The target was the terminase small subunit of an unclassified Caudoviricetes virus, possibly just one domain of it.

Target sequence: MKIHSTVENARKRRATYAKRMHDLVAAASSEGVLKTGVRIYEQMAETRWKIDAIDYVLAGFEDGVDAGAFLAVLAGVRRDLIAKGAHPTGGMRAEPDAYWHELGKMERDMQLAEKEAQNTLRKEQVSESLRG

Starting nanobody, numbered sequentially along the chain: QVQLVESGGGLVQAGGSLRLSCAASGFPFGNTYKYWYRQAPGKEREWVAAIPWYGKMGRYADSVKGRFTISRDNAKNTVYLQMNSLKPEDTAVYYCNVRSIQLWGFYSGYWGQGTQVTVSA

Here is the predicted structure of the unmutated complex.
Amino acid sequence: MKIHSTVENARKRRATYAKRMHDLVAAASSEGVLKTGVRIYEQMAETRWKIDAIDYVLAGFEDGVDAGAFLAVLAGVRRDLIAKGAHPTGGMRAEPDAYWHELGKMERDMQLAEKEAQNTLRKEQVSESLRG
Amino acid sequence: QVQLVESGGGLVQAGGSLRLSCAASGFPFGNTYKYWYRQAPGKEREWVAAIPWYGKMGRYADSVKGRFTISRDNAKNTVYLQMNSLKPEDTAVYYCNVRSIQLWGFYSGYWGQGTQVTVSA
């Protein structure tokens, strides 16, 4: 059973993050380093981590995906992060929570979508039995 | 300034092997996600493999799983694609793509120029 909503929701978030990144870069360029401060560069790094999480997990997926396959990818990503003992850093201070939170959003969204699809199938099966 | 240069392509007979390299310069390579894509004539570019900065193992498209291996050498700023048991359908231009965390850049990632792989029957 292919679940489309989770992939589309993640792509919508990515589009929002891409726009946020564009706006942050424009603000940094127009105001210069003296007005921008370290905070805007930290926001840029945080936004990049979220985009990277979506891009890595969605690589190779089309418009929909089997829930089991999707959750297996997320579990693998989490396992590799834990085994590495790593938090993403790119030369500027970046909160690793942004990456972990985005993985969590995708996982929770898929789990909810899978549960709803199962509930729909049960309701259809009950309705068919009553007709029958 | 920022450069990605693919190499290692060529003509090979079916069943053979090639190792592609993508050498990077001008940005912090170690904290990036590395991807390989390919594009056959008349087809859309398709994802082949990816490796995150934090892991030793990558993810692969089903069509290449078990035959291709992505790896990296951060000391050399290089990502590799080892391609074994090559088939004629692997014929394509192969591109590396690196997602950079450059705080002053206008790009979300960088692409190389591509390297041709041709697999003859």

All structures and binding effects here are model predictions, and experiments might show otherwise.

The first candidate, R99Q, looked like a large step backward in predicted binding from the starting design, our initial template. Arg99 in the binder's CDR3 had formed a salt bridge with the target's Asp55, despite lying near the like-charged Arg14. Neutral glutamine could not keep that pairing, and the variant had no reliable docking position. The bridge was probably worth more than the repulsion cost.

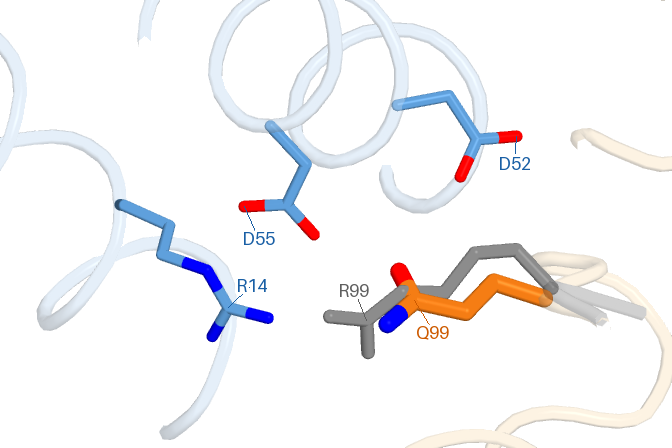
R99Q on the template's pose near target Arg14, Asp52 and Asp55, with the old side chain gray, the new one orange and target residues blue. The close-ups each come from a single predicted structure, whose polar contacts are dashed; the description keeps to bonds found in a majority of the models.

Where Y54L was made, predicted affinity fell. Tyr54 in CDR2 had rested against the target's Leu81 and Tyr99 and hydrogen-bonded to the latter. With leucine, the complex could not be modelled with confidence. Leucine is hydrophobic but lacks both ring and hydroxyl, and either loss may have mattered.

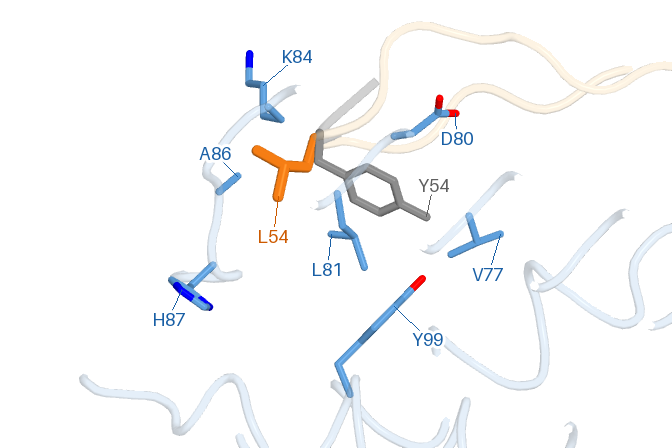
Y54L on the template's pose, with target Leu81, Lys84 and Tyr99.

For the P52W variant, modelled binding deteriorated sharply. Pro52 in CDR2 had lain against the target's Tyr56, whereas the tryptophan variant found no convincing placement. Proline is compact and restrains the backbone, so a bulky indole may have crowded the contact or changed the loop's shape.

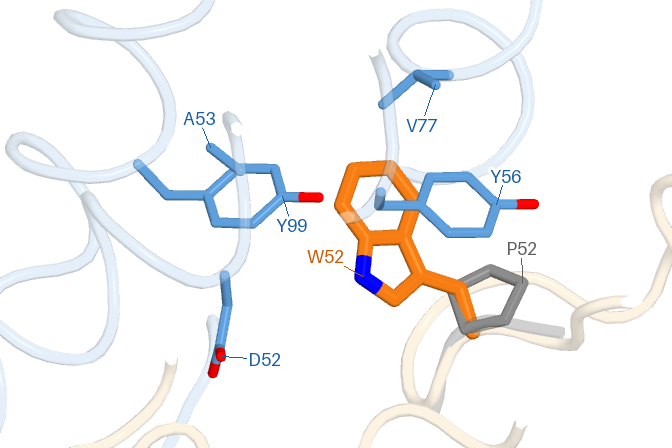
P52W on the template's pose, with target Asp52, Ala53 and Tyr56.

After G58Y, the binder was predicted to hold the target more tightly, and this candidate became the template. Position 58 in CDR2 only grazed the target's Tyr56, both before and after. The whole pose shifted, however, bringing binder Trp53 against target Leu81, Lys84 and Glu95. Binder Tyr54 lost its hydrogen bond to target Tyr99, and binder Ile101 left target Arg48. The benefit seemed indirect, perhaps arising from a reseated loop.

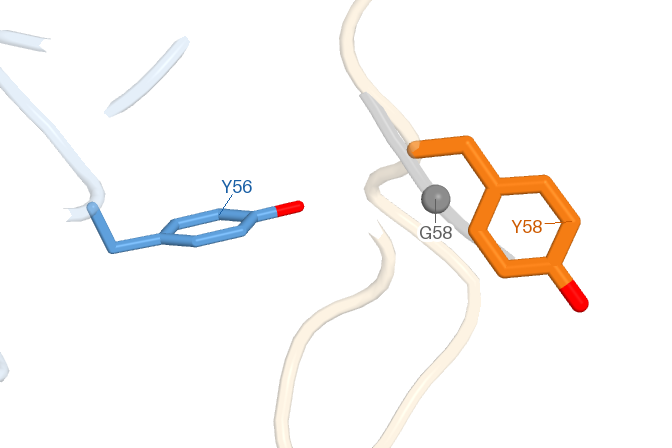
G58Y beside target Tyr56.

With that template as the baseline, F106Q raised computed affinity and was carried forward. Phe106 in CDR3 had hydrogen-bonded through its backbone to the target's Arg48, which glutamine merely brushed. Binder Trp53 also lost contact with target Leu81 and Glu95. These losses did not explain the gain, though a polar side chain may suit an exposed loop position better.

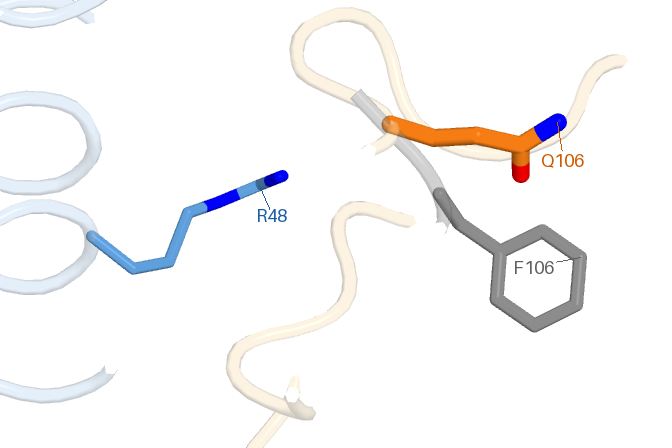
F106Q near target Arg48, with the old binder laid onto the new pose.

Following R59V, the target was expected to be bound far worse than by the template. Arg59 in CDR2 had hydrogen-bonded to the backbone of target Tyr56 and Ala59 while lying against those residues, Phe61 and Val73. The valine variant yielded no dependable pose. Arginine offers a long nonpolar stem with a hydrogen-bonding tip, and short valine presumably could replace neither.

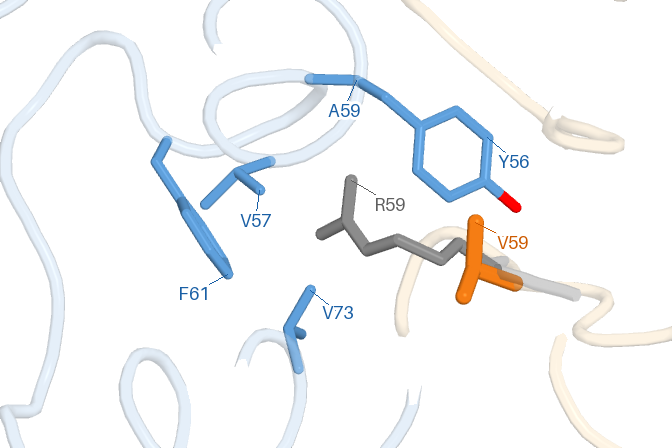
R59V on the template's pose, with target Tyr56, Ala59, Phe61 and Val73.

The Y58L candidate looked like a major setback in predicted binding. Binder Tyr58 had made only a glancing contact with target Tyr56, yet leucine left the docking uncertain. So small a contact could hardly account for the loss, which suggested a role in shaping CDR2.

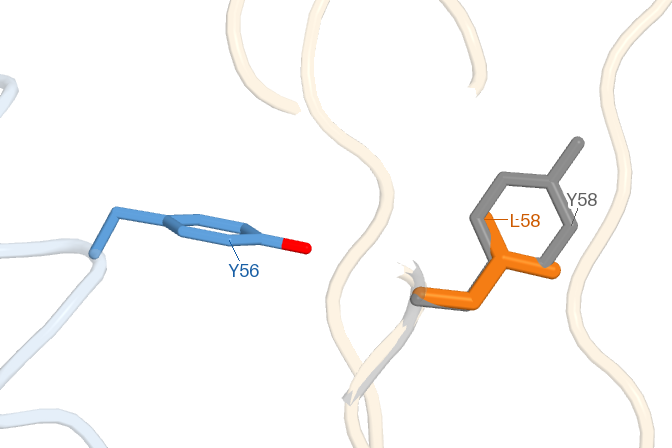
Y58L on the template's pose, beside target Tyr56.

Where Y35R was made, modelled affinity dropped steeply. Tyr35 in CDR1 had leaned on the target's Tyr56 and hydrogen-bonded to its backbone. With arginine, no credible arrangement emerged. Arginine can donate hydrogen bonds too, but its flexible, charged chain was probably a poor substitute for a rigid ring holding a hydroxyl in place.

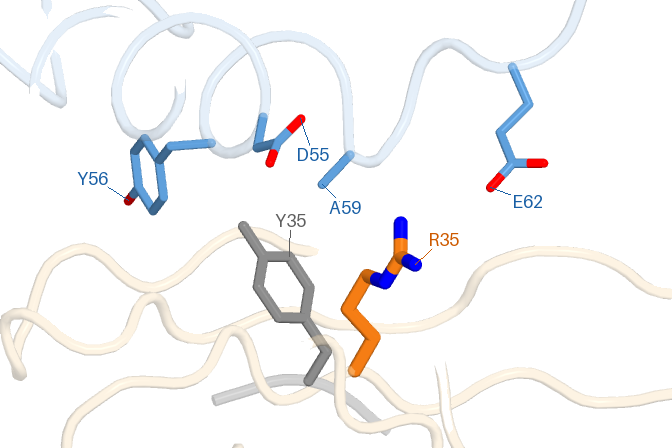
Y35R with target Asp55, Tyr56, Ala59 and Glu62.

For the Y107N variant, predicted binding persisted essentially unchanged. Tyr107 in CDR3 had sat against the target's Met21, while Asn107 instead hydrogen-bonded through its backbone to target Arg14 and Arg48. Polar contacts apparently made up for the lost hydrophobic one. With no net gain, the template kept tyrosine.

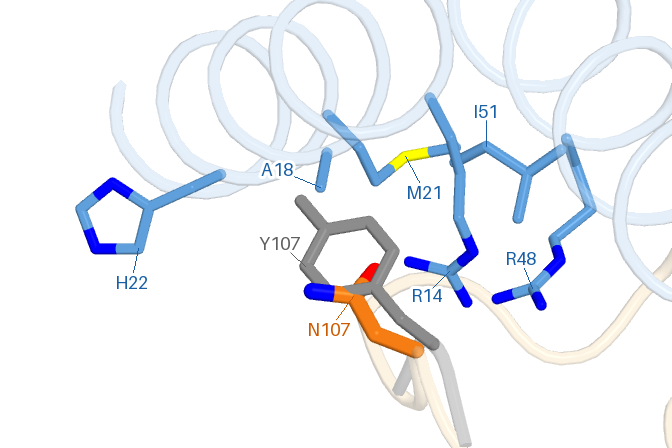
Y107N with target Arg14, Met21 and Arg48.

After Y58M, the binder's computed grip was much looser than the template's. The light touch of binder Tyr58 on target Tyr56 again gave way to an unresolved pose. Glycine had allowed docking here and tyrosine had improved it, whereas leucine and methionine both disrupted it. Size alone could not explain that pattern, and neither could the contacts.

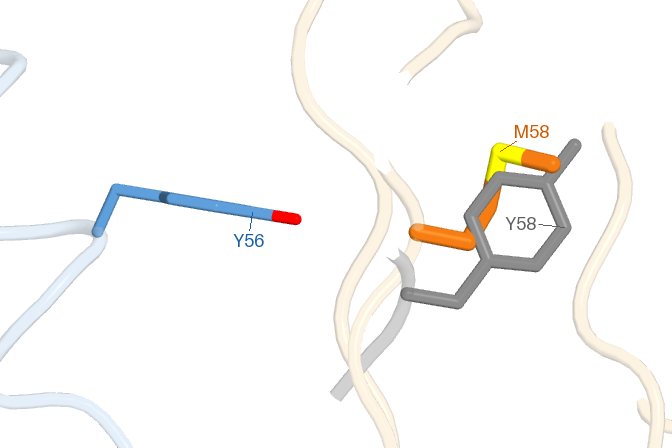
Y58M beside target Tyr56.

Measured against the template in the model, S100G raised predicted affinity and joined G58Y and F106Q in the new template. Ser100 in CDR3 had made a backbone hydrogen bond to the target's Arg48, whereas glycine only skimmed Arg48 and Asp52. Meanwhile, binder Trp53 gained packing against target Leu81 and Tyr99. Glycine's backbone freedom may have let the binder settle more favorably, with the benefit appearing in another loop.

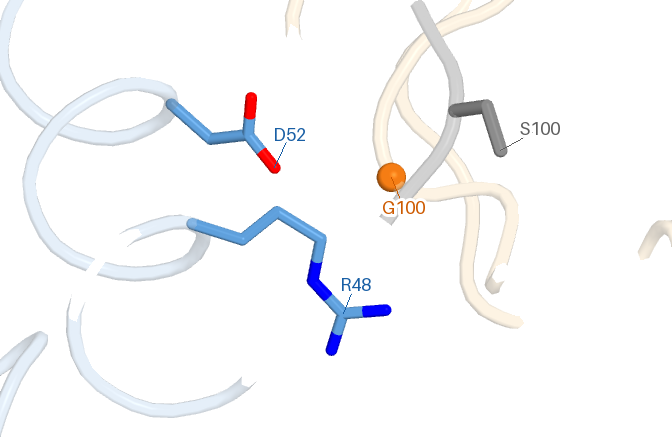
S100G with target Arg48 and Asp52.

Following Y35F, the target was predicted to be bound less well than by the template. Phenylalanine kept the ring contact with target Tyr56 but, lacking a hydroxyl, lost the hydrogen bond to its backbone. Binder Tyr33 gained contact with target Tyr99, but binder Ala50 lost its backbone bond to target Tyr56. The binder's Arg59 and Trp104 also came away from target Ala59 and Tyr41, respectively. The hydroxyl thus seemed to help position the wider interface.

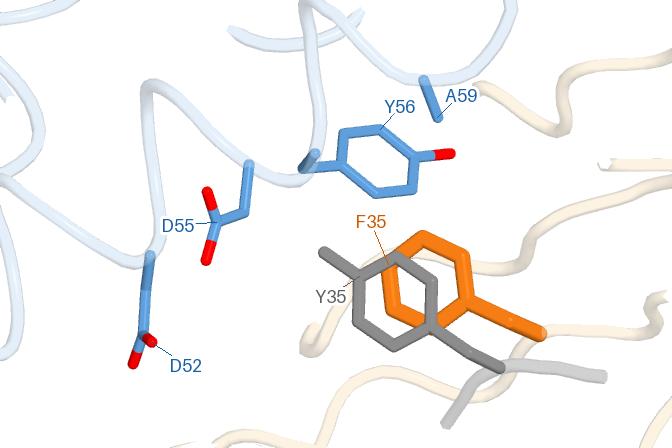
Y35F with target Asp52, Asp55, Tyr56 and Ala59.

The A50Y candidate looked like a severe loss in the predictions. Ala50 in CDR2 had nestled against the target's Tyr56 and hydrogen-bonded to it through the binder's backbone. With tyrosine there, the binder could not be placed reliably. As at position 52, a large ring probably intruded on space that target Tyr56 needed.

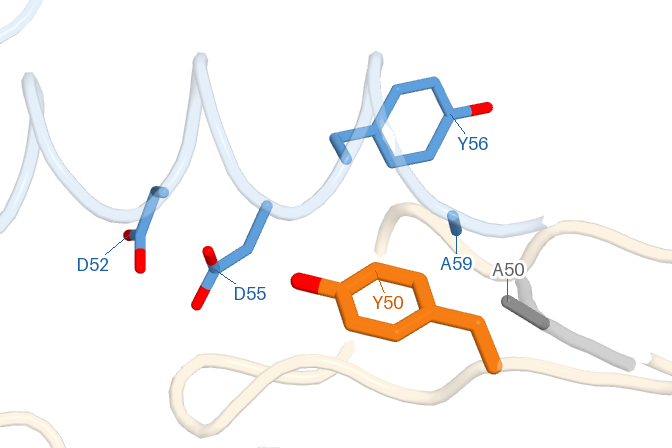
A50Y with target Asp52, Asp55, Tyr56 and Ala59.

Where Y35H was made, expected affinity plunged. The packing and hydrogen bond between binder Tyr35 and target Tyr56 gave way to an uncertain pose. Histidine is aromatic and can hydrogen-bond, but it is shorter and more polar. Taken with arginine and phenylalanine, this suggested that the six-membered ring supplied the fit and the hydroxyl strengthened it.

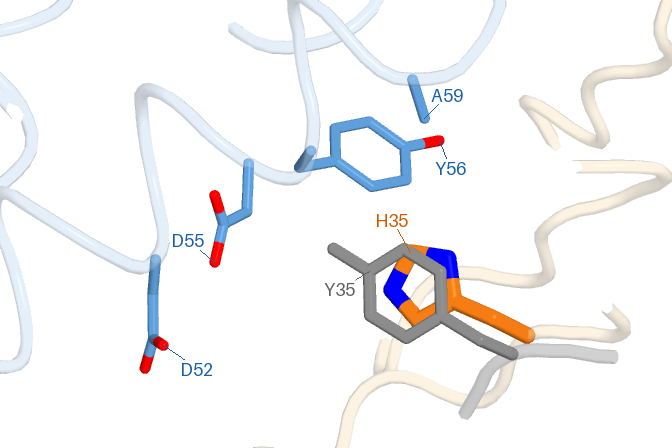
Y35H with target Asp52, Asp55, Tyr56 and Ala59.

For the G55A variant, computed binding deteriorated greatly. Gly55 in CDR2 had scarcely met the target's Asp80, and alanine pressed against it. Binder Tyr54 gained packing and a hydrogen bond with target Tyr99, and binder Tyr107 a backbone bond to target Arg14. However, binder Trp53 left target Leu81 and Tyr99, and binder Ala50 lost its bond to target Tyr56. Even a methyl group may have distorted the loop at a cost that the new contacts could not repay.

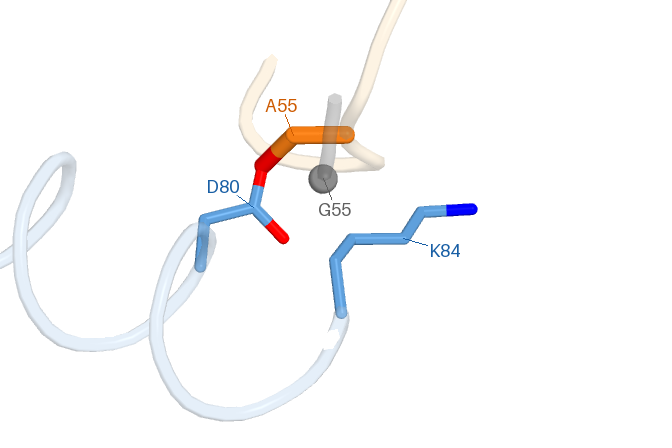
G55A with target Asp80 and Lys84.

After Y33L, the binder was predicted to hold on about as tightly as the template, which was retained. In CDR1, leucine covered the target's Asp52 and Tyr56 just as tyrosine had. Small exchanges occurred elsewhere: binder Tyr35, for example, gained a hydrogen bond to the backbone of target Asp55 but stopped packing against Tyr56. Nonpolar bulk seemed sufficient at position 33.

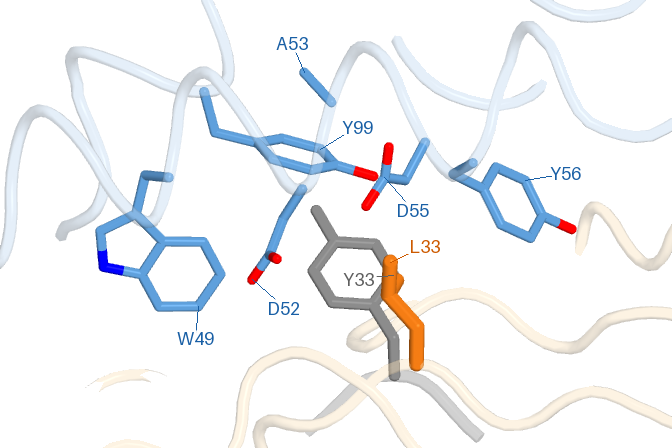
Y33L with target Trp49, Asp52, Tyr56 and Tyr99.

Relative to the template, W53V lowered modelled affinity. Trp53 in CDR2 had spanned the target's Trp49, Leu81, Lys84 and Tyr99, while valine made no lasting contact. Binder Met57 and Arg59 also lost touch with target Val77 and Phe61, respectively, although binder Tyr33 reached target Tyr99. Valine was probably too small to bridge a patch suited to the broad indole.

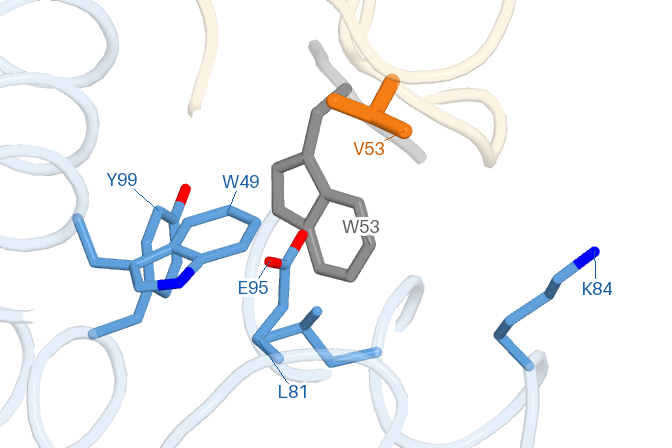
W53V with target Trp49, Leu81, Lys84 and Tyr99.

The best design therefore carried G58Y, S100G and F106Q. Its predicted binding was far better than that of the starting design, and its interface was modelled with moderate confidence.

Final sequence: QVQLVESGGGLVQAGGSLRLSCAASGFPFGNTYKYWYRQAPGKEREWVAAIPWYGKMYRYADSVKGRFTISRDNAKNTVYLQMNSLKPEDTAVYYCNVRGIQLWGQYSGYWGQGTQVTVSA

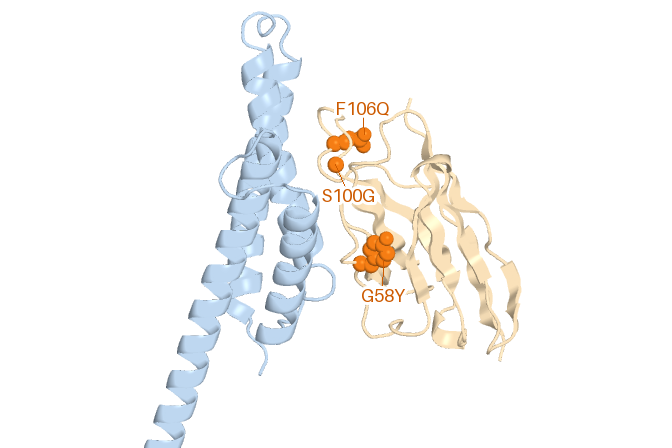
The whole final complex, with the target pale blue, the binder pale orange and side chains that differ from the start as orange spheres.

The predictions favored a binder built around the target's Tyr56. That meant tyrosine at binder position 35 for both ring and hydroxyl, compact residues at 50 and 52, and arginine at 59 to reach the target's backbone. Tyrosine or leucine served at 33. Beyond this center, they favored a broad aromatic at 53 for the patch around target Trp49, Leu81 and Tyr99, tyrosine over leucine at 54, and arginine at 99 opposite target Asp55. The binder's Trp47, Lys56, Met57 and Trp104 also made contacts, but were never varied.

Positions with little direct contact mattered as well: the models preferred glycine at binder positions 55 and 100, tyrosine at 58 and glutamine at 106, while 107 accepted tyrosine or asparagine. They disfavored crowding target Tyr56, enlarging binder Gly55, placing leucine or methionine at 58, shrinking the side chains at 53 and 59, and removing the charge at 99.